# Building a binder against an L7Ae-like ribosomal protein, one substitution at a time

The target is a 50S ribosomal protein L7Ae-like protein from Eubacteriaceae, and the sequence used here may be one domain of it. The binder is a minibinder of 94 residues, built from helices.

Target sequence: MPNGSLMKIDVETFKSSPKVIGLNQTMKKMRKDEIRFVVLAEDCDAHIAETVKEACKTHQVHCIVAGTKAEIGKACEIDRPAAVIGFLDE

Starting binder sequence: GPEEELARALEAFMDALGEELSERDIDYLLEHLGDREPSLDEFLDFVSDVFGYPLERIQEIEQFIEEKGISEEEADRIFRRLYRRFIRYLRRRR

A model of the two together, with the target as the first chain:
Amino acid sequence: MPNGSLMKIDVETFKSSPKVIGLNQTMKKMRKDEIRFVVLAEDCDAHIAETVKEACKTHQVHCIVAGTKAEIGKACEIDRPAAVIGFLDE
Amino acid sequence: GPEEELARALEAFMDALGEELSERDIDYLLEHLGDREPSLDEFLDFVSDVFGYPLERIQEIEQFIEEKGISEEEADRIFRRLYRRFIRYLRRRR
Repeated sequence: MPNGSLMKIDVETFKSSPKVIGLNQTMKKMRKDEIRFVVLAEDCDAHIAETVKEACKTHQVHCIVAGTKAEIGKACEIDRPAAVIGFLDE
Repeated sequence: GPEEELARALEAFMDALGEELSERDIDYLLEHLGDREPSLDEFLDFVSDVFGYPLERIQEIEQFIEEKGISEEEADRIFRRLYRRFIRYLRRRR
């Protein structure tokens, strides 16, 4: 079965969708139930990845592992790698 | 008051960070942040996302700000002064 719910990182989606960039901002919004889903880098530090995945489970937020930190940073047009992206509700 | 307490917590955070970062990581921080004057949120996200700095220490700062009702503007003002001092310290250490 093709799985349209397993969206990969899409540059057009990154440009058009409201989001916060970074672990700290994502966790803050998640505690307020403002996160629709999270993108987590493939090469994210293990302790950060574990913490993000546990938080996503607790808050019933989808966590998608896709892209390197460098690729994600470039997709977000920022001058740094990014390990965690929190896409906002609406 | 709570502003002075935040300043001490941020100073301790930056002191620990400066001791734990490698010389290569310090060079990277200076190149990509340095005189750019990031917000506190940008700084905390940078050190966690780029260096994998312990989430617990970052969360302590954010929880303190929230619990004490310190506004984003006040936190950034306090942070910016300490950040400039921290950058000067890192440059001298190299």

Structures and outcomes alike were computed: every gain or loss in binding described below comes from a structure prediction model, not from a laboratory test.

## The site and the starting pose

The site on the target mixes charge with small, greasy surfaces. One helix offers L23, N24, Q25 and K28, with G22 just before it. H47, I48 and T51 sit on a second helix, and K69 on a third. A loop runs through D79, R80, P81, A82 and A83.

The starting binder met this surface mostly with its helices 3 and 4. On helix 3, binder D41 paired with target K28, binder D45 hydrogen-bonded around L23, N24 and Q25, and binder D49 reached R80 and the alanines beside it. Binder F46 and V50 covered R80. On helix 4, binder L55 lay against L23 and T51, while binder E62 paired with K28.

Each design below changed the best binder found up to that point, called the running best. An edit was kept only if the new design was predicted to bind better.

## Helix 2 and the D79–R80 edge

Given H32Y + K68E, the binder was predicted to bind the target about as well as before, so neither substitution was kept. Binder H32, on helix 2, had only grazed target D79; Y32 lay against it more firmly. Position 68, on helix 4, had no lasting contact with either residue. Meanwhile binder V50 lost its packing on R80, which may have offset the gain at D79.

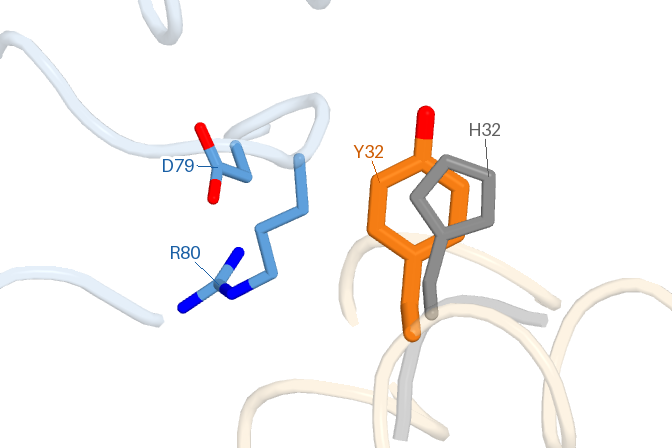
Close-up of H32Y near target D79 and R80, with the old side chain in gray, the new one in orange and the target's residues in blue. Throughout, dashed lines are the polar contacts of just the one model drawn; the description keeps to bonds found in a majority of the models.

The binder with Y28N + V50I was expected to bind less avidly than the running best, which stayed as it was. Binder Y28, on helix 2, had lightly touched R80 and P81, and N28 touched nothing steadily. On helix 3, I50 packed against P81 where V50 had covered R80. Binder H32 picked up a hydrogen bond to the backbone of D79 and packed on R80, but the backbone hydrogen bond from binder D49 to K69 disappeared, as did a salt bridge from binder E66 to R31. The likeliest reading is that the polar contacts lost were worth more than those gained.

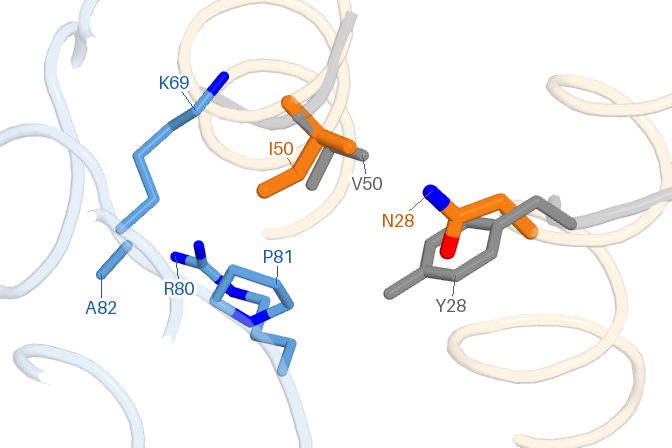
Close-up of Y28N and V50I near target K69, R80, P81 and A82.

F46M + I58V on the target: a probable impairment, by the model's estimate, and the running best was unchanged. Both substitutions were mild on paper. M46, on helix 3, still packed on R80 as F46 had, and V58, on helix 4, still packed on N24 as I58 had. The differences lay at their neighbours: binder D49 lost its hydrogen bond to the backbone of A83, and V50 moved from R80 to P81. That lost hydrogen bond may account for some of the drop, though the pair leaves the blame undivided.

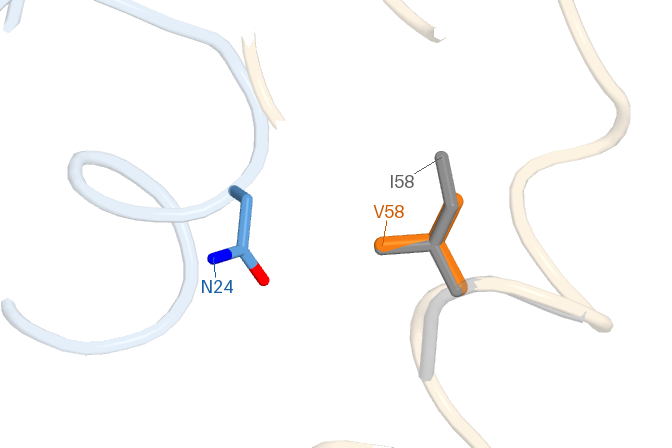
Close-up of I58V beside target N24.

## Helices 3 and 4 over N24 and K28

With F46H + E62R in place, the binder was predicted to bind the target less readily, and the running best stood. F46 had covered R80, while E62, on helix 4, had hydrogen-bonded to N24 and formed a salt bridge with K28. The model gave no trustworthy pose for the new pair, so there are no new contacts to compare. One plausible cause is charge: R62 would bring a positive side chain to the positive K28.

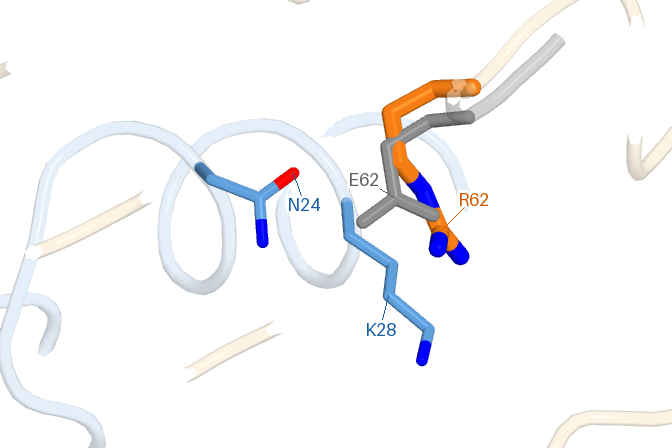
Close-up of E62R near target N24 and K28.

The binder with D41N + L55I + E62R was expected to bind far less avidly than the running best, so all three substitutions were dropped. D41 had packed on Q25 and paired with K28, L55 had filled the space by L23 and T51, and E62 had held N24 and K28. Again no reliable pose came back. The repulsion suspected between R62 and K28 would apply here too, but how much each of the three changes cost cannot be told.

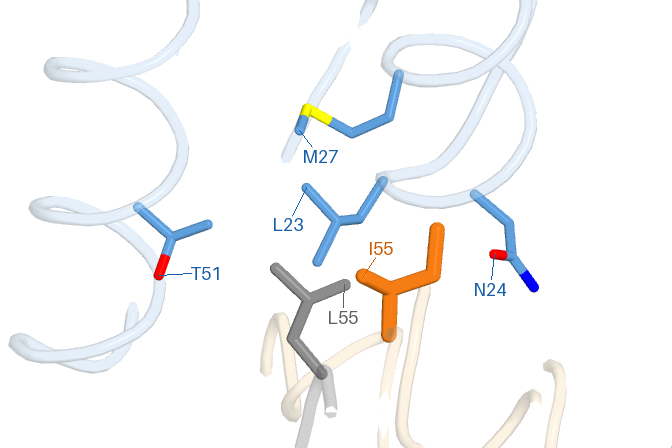
Close-up of L55I near target L23, N24, M27 and T51.

## The middle of helix 3, against R80 and the alanines

D49S + L55W on the target: a probable impairment, and a large one, so the running best was retained. Binder D49 had been among the busiest residues in the interface. It formed a salt bridge with R80, hydrogen-bonded to the backbone of L23 and A83, and packed on G22, A82 and A83, while its own backbone bonded to K69. No dependable pose was found for S49 and W55. Serine carries no charge, so it could not have replaced the salt bridge to R80, although the much bulkier W55 may have done harm as well.

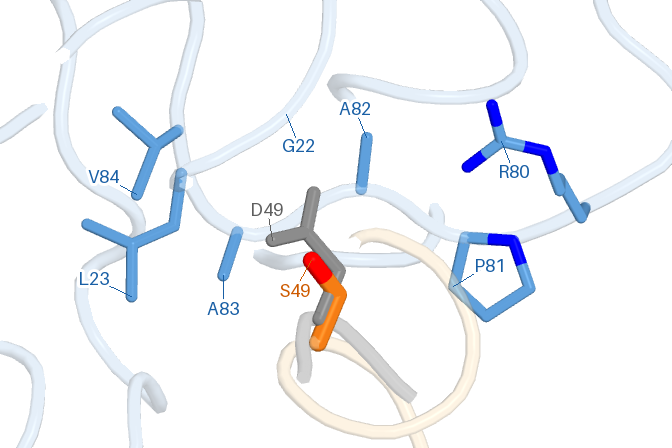
Close-up of D49S near target G22, L23, R80, P81, A82, A83 and V84.

Fitted with S48M + V50M, the binder was predicted to bind the target much less readily, and the running best remained. Binder S48 had sat lightly near L23 and I48, and V50 had packed on R80. The model could not place the new side chains with any confidence. Methionine is longer than either residue it replaced, so crowding is a reasonable guess, but no more than that.

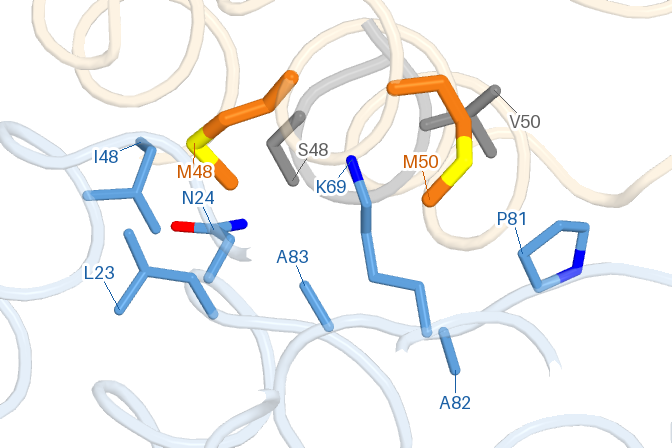
Close-up of S48M and V50M near target L23, N24, I48, K69, P81, A82 and A83.

The binder with H32V + D49E was expected to bind more avidly than the running best, and it took that place. V32 packed on D79, which H32 had only brushed. E49 kept nearly everything D49 had done: the salt bridge with R80, the hydrogen bonds to the backbone of L23 and A83, and the backbone bond to K69. Only its packing on A82 went. Glutamate keeps aspartate's negative charge on a longer side chain, which fits the surviving salt bridge. The contacts do not explain the gain itself, since L55 lost T51, I58 lost N24 and E66 lost R31.

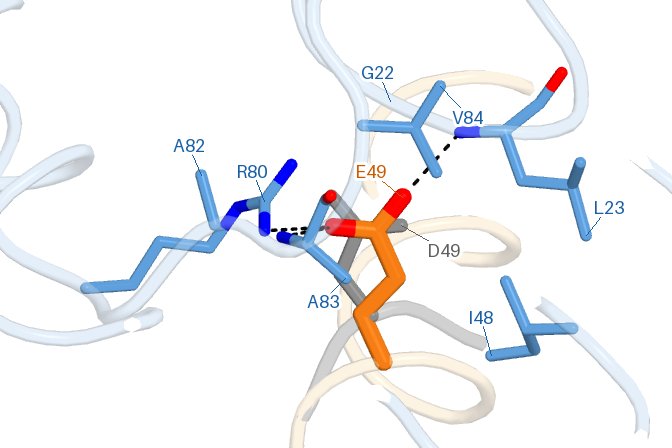
Close-up of D49E near target G22, L23, I48, R80, A82, A83 and V84.

## The turn after helix 3, and the outer helices

G52S + E60R on the target: a probable improvement, according to the model, and both joined H32V and D49E in the running best. Position 52 lies in the loop between helices 3 and 4. Its glycine had no steady contact in the running best, whereas S52 hydrogen-bonded to the target's D45. Position 60, on helix 4, had no steady contact before or after. The polar serine's new bond is the likelier source of the gain, though the two changes were not tested apart.

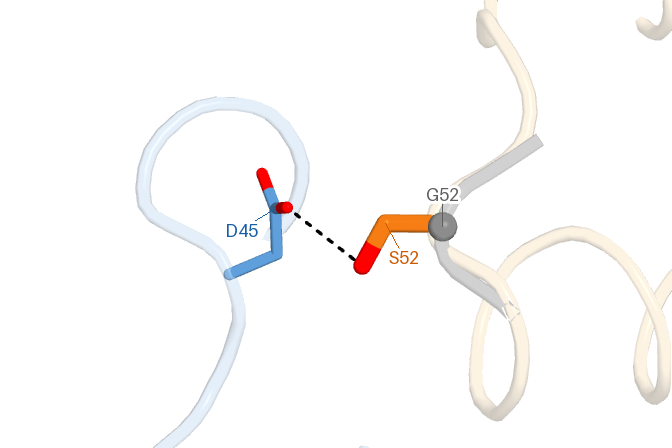
Close-up of G52S near target D45.

Carrying L44F + E72D + L82E, the binder was predicted to bind the target more readily, and all three were added to the running best. The contacts offer little explanation. F44, on helix 3, grazed N24 just as L44 had, and D72, on helix 5, kept the negative charge and the light touch on K28 that E72 had. Position 82, also on helix 5, made no steady contact with either residue.

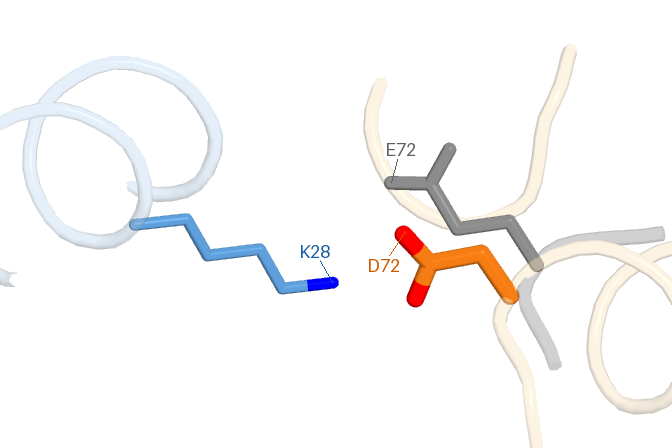
Close-up of E72D near target K28.

## Positions 49 and 55 together

The binder with E49A + L55P was expected to bind far less avidly than the running best, which was kept. A49 retained the backbone hydrogen bond to K69 and packed on A82, but lost the salt bridge to R80 and the hydrogen bonds to the backbone of L23 and A83. P55 still packed on L23, H47 and I48, and added T51. Around them, the bond from S52 to the target's D45 vanished. Losing the charge opposite R80 is a likely part of the damage, but proline in a helix is a risk of its own.

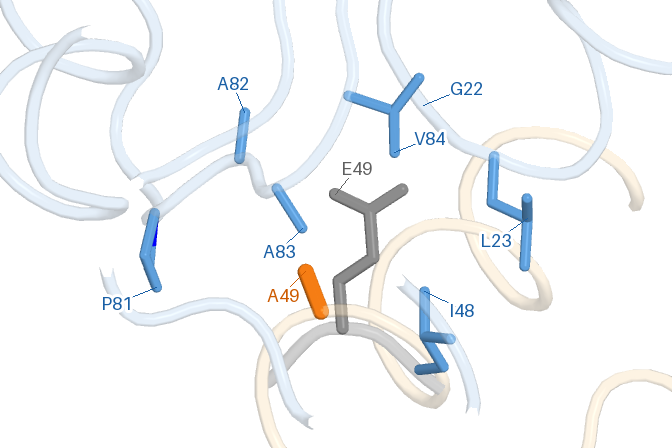
Close-up of E49A near target G22, L23, I48, P81, A82, A83 and V84.

## The D79 edge again

V32P + R36E on the target: a probable impairment, again a large one, leaving the running best in place. V32 had packed on D79, and P32 only skimmed it. Binder R36, in the loop after helix 2, had formed a salt bridge with D79, and E36 made no steady contact. Putting a negative side chain near the negative D79 probably replaced attraction with repulsion.

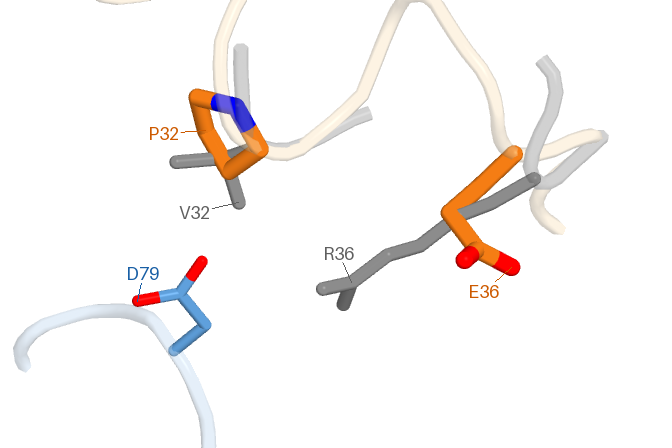
Close-up of V32P and R36E near target D79.

Altered by Y28W + D72N, the binder was predicted to bind the target less readily, so neither change was adopted. W28 actually packed on P81, where Y28 had made only light contact with D79, R80 and P81. N72 touched K28 as lightly as D72 had, but without its negative charge, which may be part of the cost. The contacts do not settle the matter.

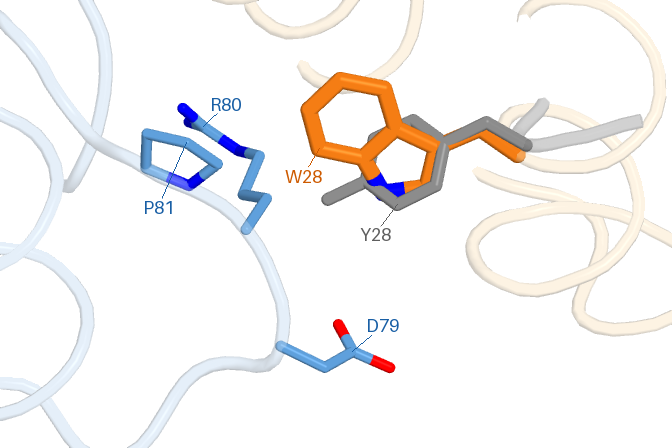
Close-up of Y28W near target D79, R80 and P81.

## From D41 across to E62

The binder with R36N + D41L was expected to bind about as avidly as the running best, which therefore stayed. N36 lost the salt bridge with D79. L41 lost the charge pairing with K28 and the hydrogen bond to N24, yet still packed on Q25 and K28. Binder E62 let go of both N24 and K28, while D45 gained a hydrogen bond to N24 and E49 packed on L23. Leucine's greasy bulk may have made up for some of the lost polar contacts.

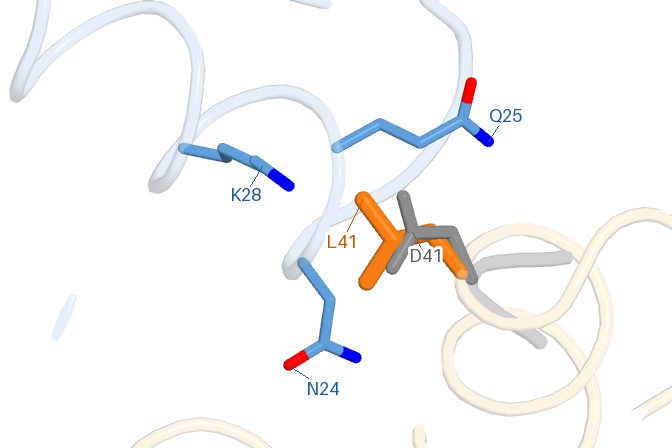
Close-up of D41L near target N24, Q25 and K28.

V32M + E49K on the target: a probable impairment, once more large, and the running best did not change. V32 had packed on D79, and E49 had held R80, L23 and A83. The model settled on no believable pose for the replacements. K49 would set a positive charge against the positive R80, a likely source of repulsion.

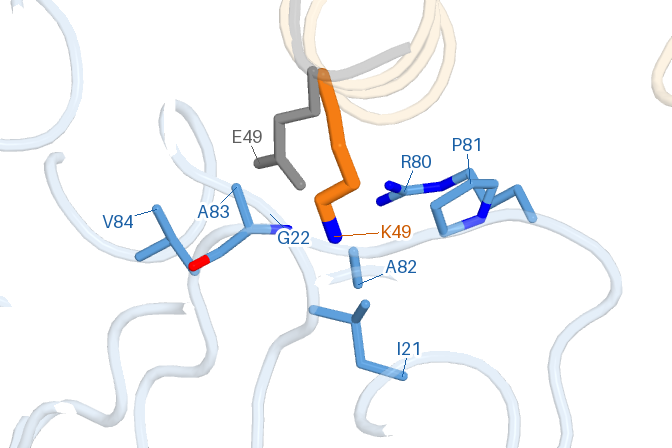
Close-up of E49K, laid onto the earlier design's pose, near target I21, G22, R80, P81, A82, A83 and V84.

Changed by E49W + E62I, the binder was predicted to bind the target much less readily, and the running best held. E49 had its salt bridge with R80, and E62 had one with K28 and a hydrogen bond to N24. No firm pose emerged for W49 and I62. Both substitutions removed a negative charge that had faced a positive target residue, which probably hurt, though their shares cannot be separated.

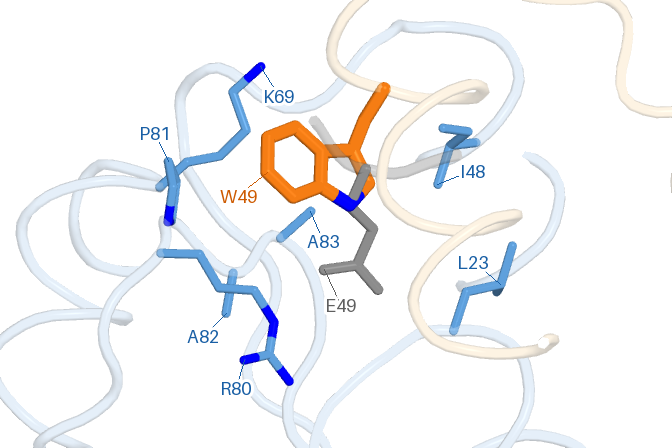
Close-up of E49W near target L23, I48, K69, R80, P81, A82 and A83.

## The final binder

The overall best design carried H32V, L44F, D49E, G52S, E60R, E72D and L82E. It was predicted to bind far better than the starting binder, and the model was confident in its interface.

Final binder sequence: GPEEELARALEAFMDALGEELSERDIDYLLEVLGDREPSLDEFFDFVSEVFSYPLERIQRIEQFIEEKGISDEEADRIFRREYRRFIRYLRRRR

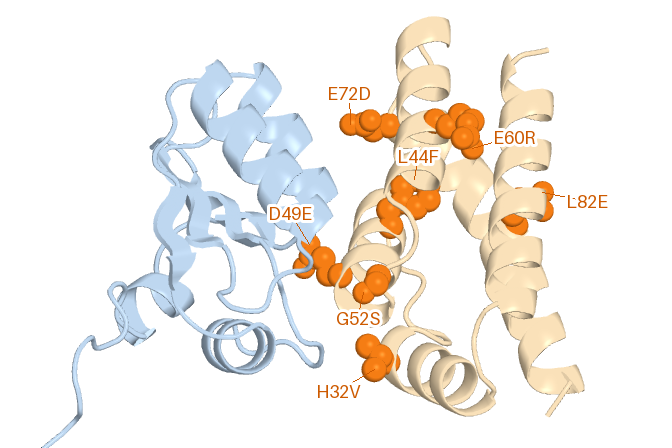
The whole final complex, with the target in pale blue, the binder in pale orange and the side chains that differ from the start shown as orange spheres.

## What this target wants from a binder

The predictions favor an acid at binder position 49, facing R80 and the backbone of L23 and A83. Aspartate served and glutamate came with a gain, while serine, alanine, lysine and tryptophan all came with large losses. Each had a partner edit, so the pattern is strong but not proof.

At position 62, facing N24 and K28, the predictions favor keeping glutamate and avoiding arginine or isoleucine, with less certainty: its contacts vanished in the D41L design at no predicted cost. Position 41 looks more forgiving, since leucine passed there, although asparagine appeared in a failing trio.

Leucine at 55, against L23, H47 and I48, was never improved on: isoleucine, tryptophan and proline all sat in much weaker designs, never alone. Phenylalanine at 46 and valine at 50, both over R80, also outlasted their replacements. Beside D79, a compact valine at 32 is favored over proline or methionine. R36 can pair with D79, but asparagine was tolerated there; glutamate is best avoided. Tyrosine at 28 did better than asparagine or tryptophan. In the loop, serine at 52 is a sensible choice for reaching the target's D45.

In short, the predictions favor negative side chains toward R80 and K28, snug greasy ones around L23, and restraint with bulk in the middle of helix 3.